Antibody variants against a cyanobacterial GNAT family N-acetyltransferase

The surface this antibody Fv covers on its target, a GNAT family N-acetyltransferase from Cyanobacteriota, spans helices, strands and loops. The heavy chain lies mainly over acidic and nonpolar side chains, while the light chain reaches across strands bearing lysines and arginines.

Target: MNNVIIKIVDFPEDFAAIKAIRITVFQEEQGVDPALEFDGKDEISQHLIAYLNQQAVGTARIRYLDNKTAKLERLAVLSTARGKGIGQQIMEKALEIIACKNIQEVVIHSQEYIKDLYEKLGFVQEGEIFIEADISHVRMKKKL

Starting antibody: VH: QITLKESGPTLVKPTQTLTLTCTFSGFGLTLRADAVSWIRQPPGKALEWLASIWGKDIKVYNPSLKSRLTVTKDTSKNQVVLTMTNMDPVDTATYYCARLEKNPLLYWGQGTLVTVSS VL: DIQMTQSPSSLSTSVGDRVTITCRASQDIVDELAWYQQKPGKAPKLLIYDADSLFSGVASRFSGSGSGTDFTFTISSLQPEDVATYFCQQAEYSRLTFGQGTKLEIK

Structure prediction before any mutation:
């Protein structure tokens, strides 16, 4: 029986574990430049961390662009924990947190082939496909 | 350390085809993360993006120039090649290759000036 | 294509002054905007990405702000070495467009 716990953390709490997940997923697997991946915004962002059986396996970052718009980004789940719905649970918890802050709109950049997940969460595609890390993406927005 | 360098002719006659090579090191275009983009700048004028190519051979071209442009890669040599047909004196510019990661152009080559004249 | 309108086209001011340059996108680009510095005869140098993130090794007097369509680039206290052309850039749909540039000079 898998025990998944998702918590909100304040920088710098649990950030070492968050950083390790992001290095593994974005830098090692996807080849993202470290200078862009760690952009100086982590200290002012809200973070989620997901534990599977007490091991840190997933994360996301909530960034508030202004008093109306939040960007949900840096969603990462370790390969050993994928296919278990953990990414969806992280997103659902993040949306819950954002809704409590009177934000009007949430923005994500979704890999195009999984956009149906976000459509079920109330996101709508905005604009054309773009390429990141050799993968087609779309911007999606959710009105709150 | 990531570097990029443009090479090719510096003088081309009108109607000829320009071929430029970008040779890079410190990354491989067979990886998923990065693209190489071509950008030009006419003397004293704004930058203009021409084309980008990713490791999975995905290519995107400036729509206004697409009929004249071809971008290819040779990953074994860490090279990207830009071909631009039917050159005209208005195409005189410094041509750059650069590493694109989604939005920013992080690292740029030094550029090569290509003059198009009789 | 998304048009980037940059203002002013040129600016002449004194060492130590605060410099402000604006860039407007013809469509909402959220925060996907970069700022570059280009000195004569040199390739552009990335200063700011994602509207307000300072690139590694860039001096802290440079900053950016904005989201949606309206973006601002600021030099808090102009230094002699900041004489250059500055421009913004977006990459929506993996198609890049640049602002026309702002030539910054010292009086």
């Amino acid at each position: 029986m898998n025990n998944v716990i998702i918590k909100i953390v304040d920088f710098p709490e649990d950030f070492a574990a968050i950083k390790a997940i992001r290095i593994t997923v974005f830098q090692e697997e996807q080849g993202v430049d470290p200078a862009l991946e760690f952009d100086g915004k982590d200290e002012i962002s809200q973070h989620l961390i997901a534990y599977l059986n007490q091991q840190a396996v997933g994360t996301a970052r909530i960034r508030y662009l202004d008093n109306k718009t939040a960007k949900l980004e840096r969603l990462a789940v370790l390969s050993t924990a994928r296919g278990k719905g953990i990414g969806q649970q992280i997103m659902e918890k993040a949306l819950e947190i954002i809704a409590c802050k009177n934000i009007q709109e949430v923005v994500i950049h979704s890999q195009e082939y999984i956009k149906d997940l976000y459509e079920k969460l109330g996101f709508v595609q905005e604009g054309e496909i773009f390429i990141e890390a050799d993968i087609s993406h779309v911007r999606m927005k959710k009105k709150l | 350390q990531i570097t990029l360098k443009e090479s090719g002719p510096t003088l081309v006659k009108p109607t000829q085809t320009l071929t430029l090579t970008c040779t890079f090191s410190g990354f491989g275009l067979t990886l998923r993360a990065d693209a190489v983009s071509w950008i030009r700048q006419p003397p004293g004028k704004a930058l203009e993006w021409l084309a980008s190519i990713w490791g999975k051979d995905i290519k995107v071209y400036n729509p206004s120039l697409k009929s004249r442009l071809t971008v290819t890669k040779d990953t074994s040599k860490n090279q990207v090649v830009l071909t631009m047909t039917n050159m005209d004196p208005v195409d005189t510019a410094t041509y750059y290759c650069a590493r694109l990661e989604k939005n920013p152009l992080l690292y740029w080559g030094q550029g090569t000036l290509v003059t198009v004249s009789s | 294509d998304i048009q980037m309108t940059q203002s002013p086209s040129s600016l002449s001011t004194s060492v130590g002054d605060r410099v402000t340059i604006t860039c407007r996108a013809s469509q909402d680009i959220v925060d996907e905007l970069a700022w570059y510095q280009q000195k004569p005869g040199k390739a552009p140098k990335l200063l700011i990405y994602d509207a307000d993130s300072l690139f590694s090794g860039v001096a802290s007097r440079f900053s950016g702000s904005g989201s949606g369509t309206d973006f601002t680039f600021t030099i808090s206290s102009l230094q002699p070495e900041d004489v250059a052309t500055y421009f913004c850039q977006q990459a929506e749909y993996s198609r890049l467009t640049f602002g026309q540039g702002t030539k910054l000079e010292i009086k």

Every structure and effect here is a prediction, and none comes from measurement. Numbering is sequential along each chain. Antibody residues are labelled heavy or light, and all others belong to the target. Each variant is built on and compared with the reference, the best design so far.

1. Problem: What does light R95T do in CDR-L3? Solution: It is predicted to impair binding. The arginine forms a salt bridge with target E128, which a short, neutral threonine cannot replace. That may explain the loss, but the variant cannot be placed reliably on the target. The starting design remains the reference.

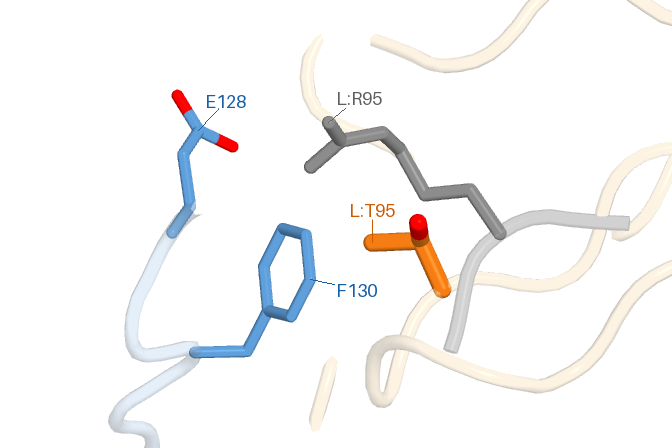
Light R95T near target E128 and F130, with the old side chain gray, the new one orange and target residues blue. Only one of the repeated predictions is pictured each time, with dashes for its possible hydrogen bonds; the discussion ignores those that don't recur across predictions.

2. Problem: How do light V30E and light E92W fare together? Solution: They bring a large predicted loss and are dropped. In the reference, the valine rests against target V107 and R139, and the glutamate pairs with R139. Putting charge into a packed spot while trading a salt bridge for a bulky ring could spoil the fit, but the variant's position is uncertain and neither mutation can be blamed alone.

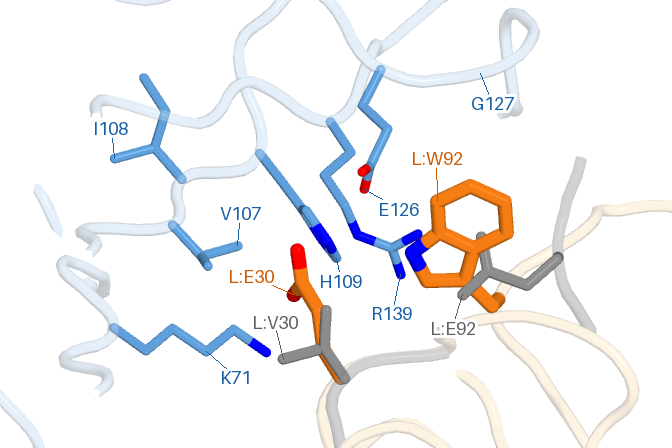
Light V30E and E92W, laid onto the reference pose, near target V107, H109 and R139.

3. Problem: What follows from heavy E101Q in CDR-H3? Solution: The variant is more likely to bind, by the model. Glutamate hydrogen bonds to the backbone of target D33 but sits near that residue's negative charge. Glutamine keeps the bond and adds another to the G31 backbone. Relief of repulsion probably helps, even though heavy K102 loses its salt bridge to target E132. This becomes the reference.

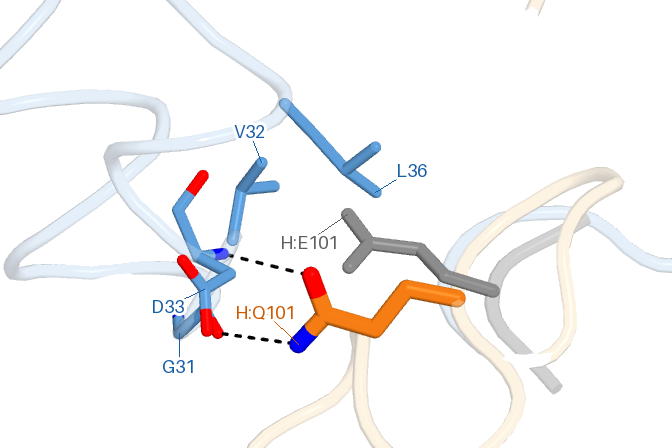
Heavy E101Q beside target G31, V32, D33 and L36.

4. Problem: What is the effect of heavy R32P in CDR-H1? Solution: It is predicted to improve binding and is kept. Proline retains arginine's packing on target A133 and D134 and the backbone bond with D134. It packs against Q30, giving up hydrogen bonds to Q30 and A133 and contact with I135. Since bonds are lost, the benefit may come from the ring stiffening the loop.

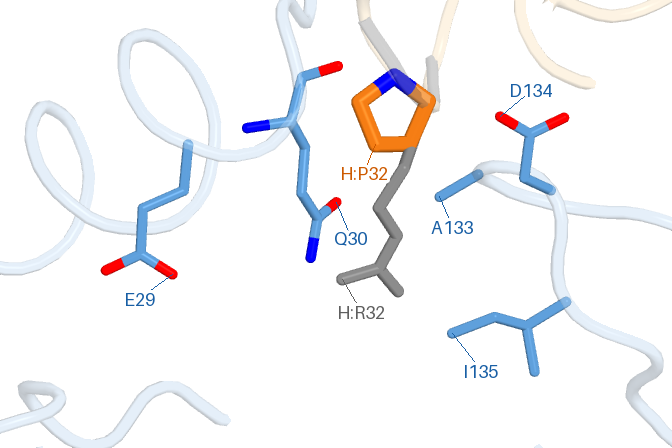
Heavy R32P among target Q30, A133, D134 and I135.

5. Problem: How does heavy P32K compare at the same position? Solution: It gives a predicted loss, so proline stays. Lysine still lies against target A133 and D134, but its backbone bonds with Q30 instead of D134. Both lysine and arginine trail proline, suggesting that this position favors rigidity over a long, positive side chain.

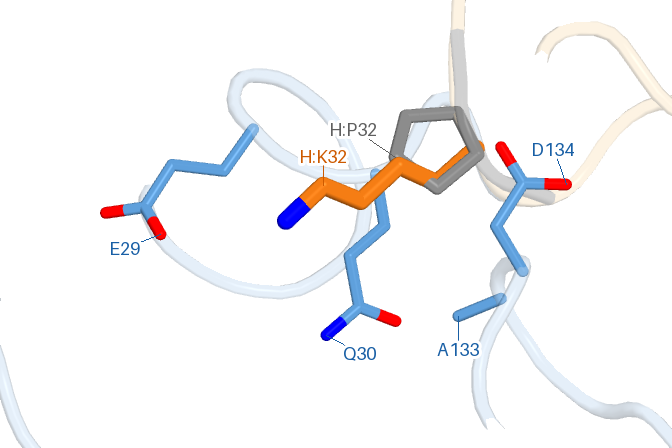
Heavy P32K near target Q30, A133 and D134.

6. Problem: What does light D50E do in CDR-L2? Solution: Predicted binding is about the same, and the reference stands. Aspartate sits near the like charge of target D39. The longer glutamate reaches salt bridges with K41 and R63, but stays near D39 and also approaches E73. Attraction and repulsion may cancel.

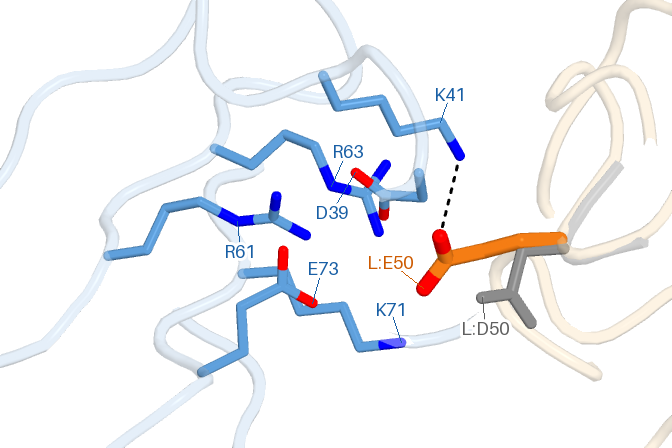
Light D50E among target D39, K41, R63 and E73.

7. Problem: How does heavy L31K fare in CDR-H1? Solution: The variant is about as likely to bind, by the model, and is not kept. Lysine preserves leucine's contact with target G31 and adds a hydrogen bond to the E28 backbone. That bond may do little more than replace one with water.

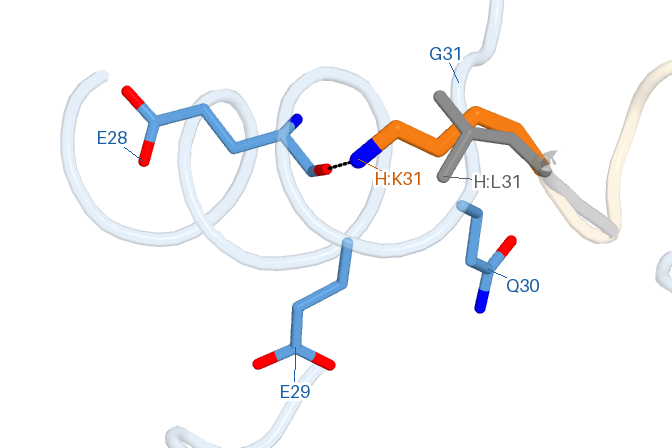
Heavy L31K beside target E28, E29, Q30 and G31.

8. Problem: What happens with heavy I58P in CDR-H2? Solution: There is no clear predicted change, and isoleucine stays. Both residues lie against target I131 and D134, so either nonpolar shape seems adequate here.

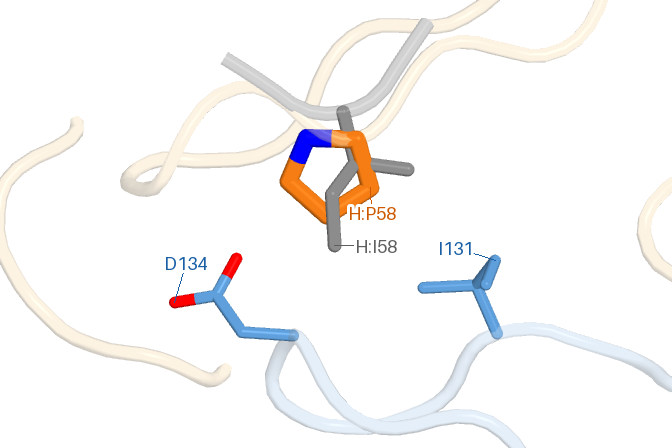
Heavy I58P next to target I131 and D134.

9. Problem: What do light D31Y and light Y93F do together? Solution: The pair is predicted to impair binding and is set aside. At light 31, salt bridges with target R63 and K71 give way to packing on L65. At light 93, phenylalanine covers target G127 and E128 as tyrosine does. The lost charge pairs are the likelier cause, though neither mutation is tested alone.

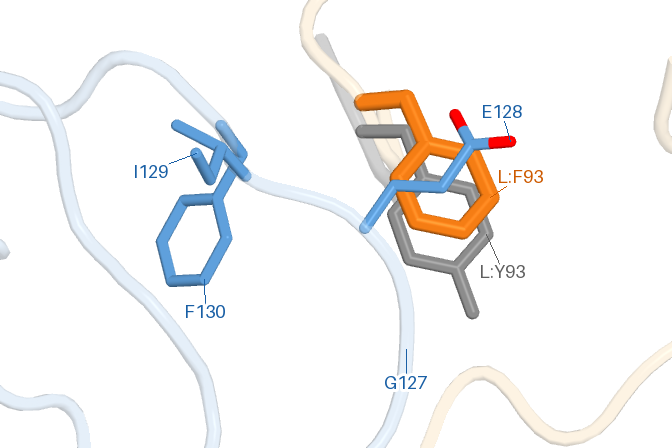
Light Y93F near target G127, E128, I129 and F130.

10. Problem: What comes of heavy L31R? Solution: The variant is less likely to bind, by the model, so leucine remains. Arginine keeps the contact with target G31, adds packing on Q30 and hydrogen bonds to the Q27 backbone. These contacts do not explain the loss, and neither does charge alone, since lysine is tolerated here.

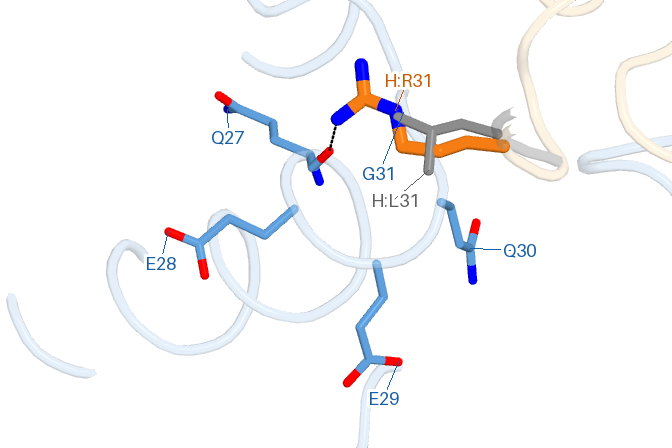
Heavy L31R beside target Q27, Q30 and G31.

11. Problem: How does heavy A33M combine with light S94A? Solution: The result is a predicted loss, and neither is kept. Methionine meets target Q30, G31 and V32 just as alanine does, but neighboring heavy P32 loses its hold on A133 and D134. At light 94, alanine gives up serine's hydrogen bond and packing with target I131 and only grazes H137. Either a displaced heavy loop or the missing hydroxyl could be responsible.

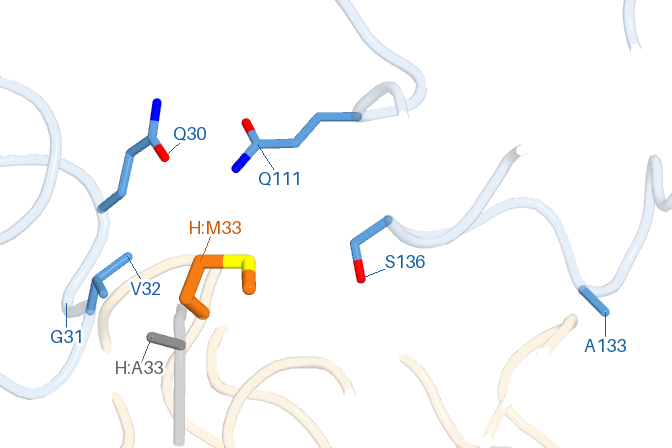
Heavy A33M among target Q30, G31, V32 and A133.

12. Problem: What do heavy G55S and light I29L do together? Solution: They give a predicted gain and form the new reference. Glycine only brushes target D134, whereas serine hydrogen bonds to it through both backbone and hydroxyl. Light 29 hardly reaches target R139 before or after. The serine is the more plausible contributor, but the two effects are not separated.

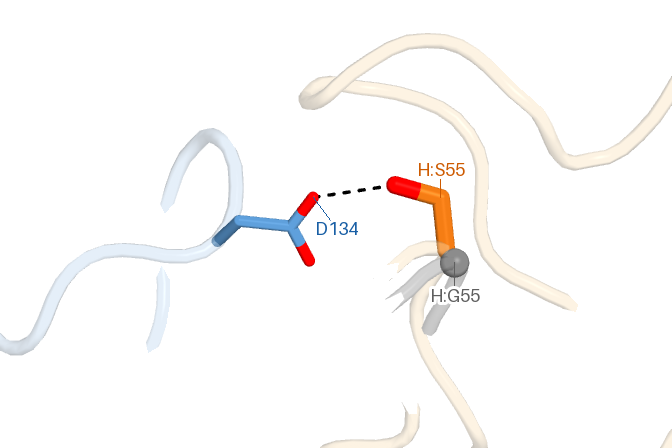
Heavy G55S next to target D134.

13. Problem: What is the effect of heavy P104L in CDR-H3? Solution: It is predicted to improve binding and is carried forward. Both residues rest on target L36, but heavy K102 and light F55 now join in. Light E32 gains contact with target H109 and loses a salt bridge to R139, while heavy S55 loses its backbone bond to D134. Fuller burial of the nonpolar L36 may outweigh those losses.

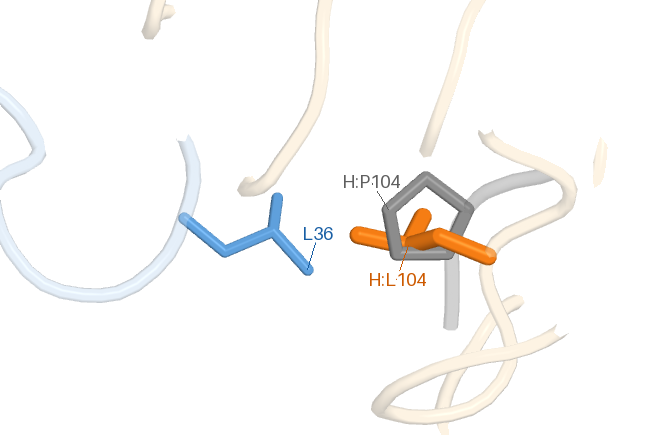
Heavy P104L beside target L36.

14. Problem: What follows from heavy R99S in CDR-H3? Solution: Predicted binding is essentially unchanged, and the reference stands. Arginine's salt bridge with target D33 disappears, and serine makes no lasting contact. New hydrogen bonds, from heavy Y107 to D33 and from the heavy S55 backbone to D134, may compensate.

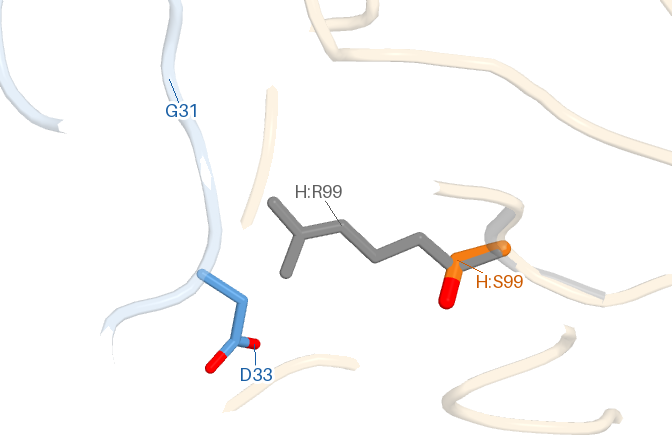
Heavy R99S near target G31 and D33.

The best design is variant 13, carrying heavy R32P, heavy G55S, heavy E101Q, heavy P104L and light I29L. It shows a large predicted gain over the start, and its interface is modelled with confidence.

Final antibody: VH: QITLKESGPTLVKPTQTLTLTCTFSGFGLTLPADAVSWIRQPPGKALEWLASIWSKDIKVYNPSLKSRLTVTKDTSKNQVVLTMTNMDPVDTATYYCARLQKNLLLYWGQGTLVTVSS VL: DIQMTQSPSSLSTSVGDRVTITCRASQDLVDELAWYQQKPGKAPKLLIYDADSLFSGVASRFSGSGSGTDFTFTISSLQPEDVATYFCQQAEYSRLTFGQGTKLEIK

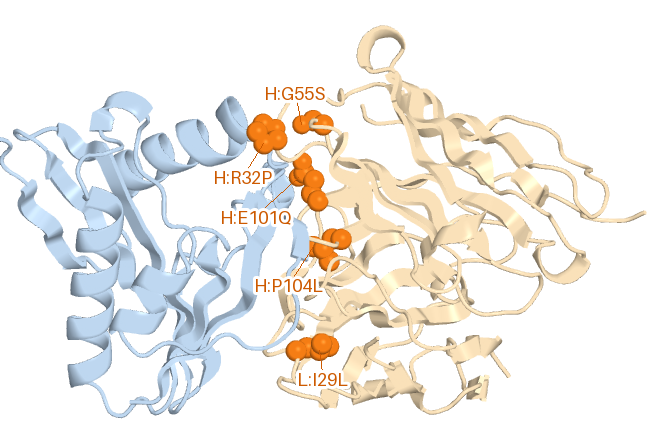
The final complex, with the target pale blue, the antibody pale orange and side chains that differ from the start as orange spheres.

On the heavy side, the predictions favor neutral hydrogen bond donors beside the target's acids: glutamine at heavy 101 near D33 and, probably, serine at heavy 55 near D134. They also favor proline at heavy 32 against Q30, A133 and D134, and leucine at heavy 104 over L36. On the light side, they appear to favor complementary charges: acids at light 31 for R63 and K71 and at light 92 for R139, with arginine at light 95 for E128.

The predictions argue against an acid at heavy 101, arginine at heavy 31, long basic residues at heavy 32 and threonine at light 95. The paired mutations suggest, less firmly, keeping heavy 33 small, light 30 nonpolar and a hydroxyl at light 94, and avoiding aromatic rings in place of the light chain's salt-bridging acids.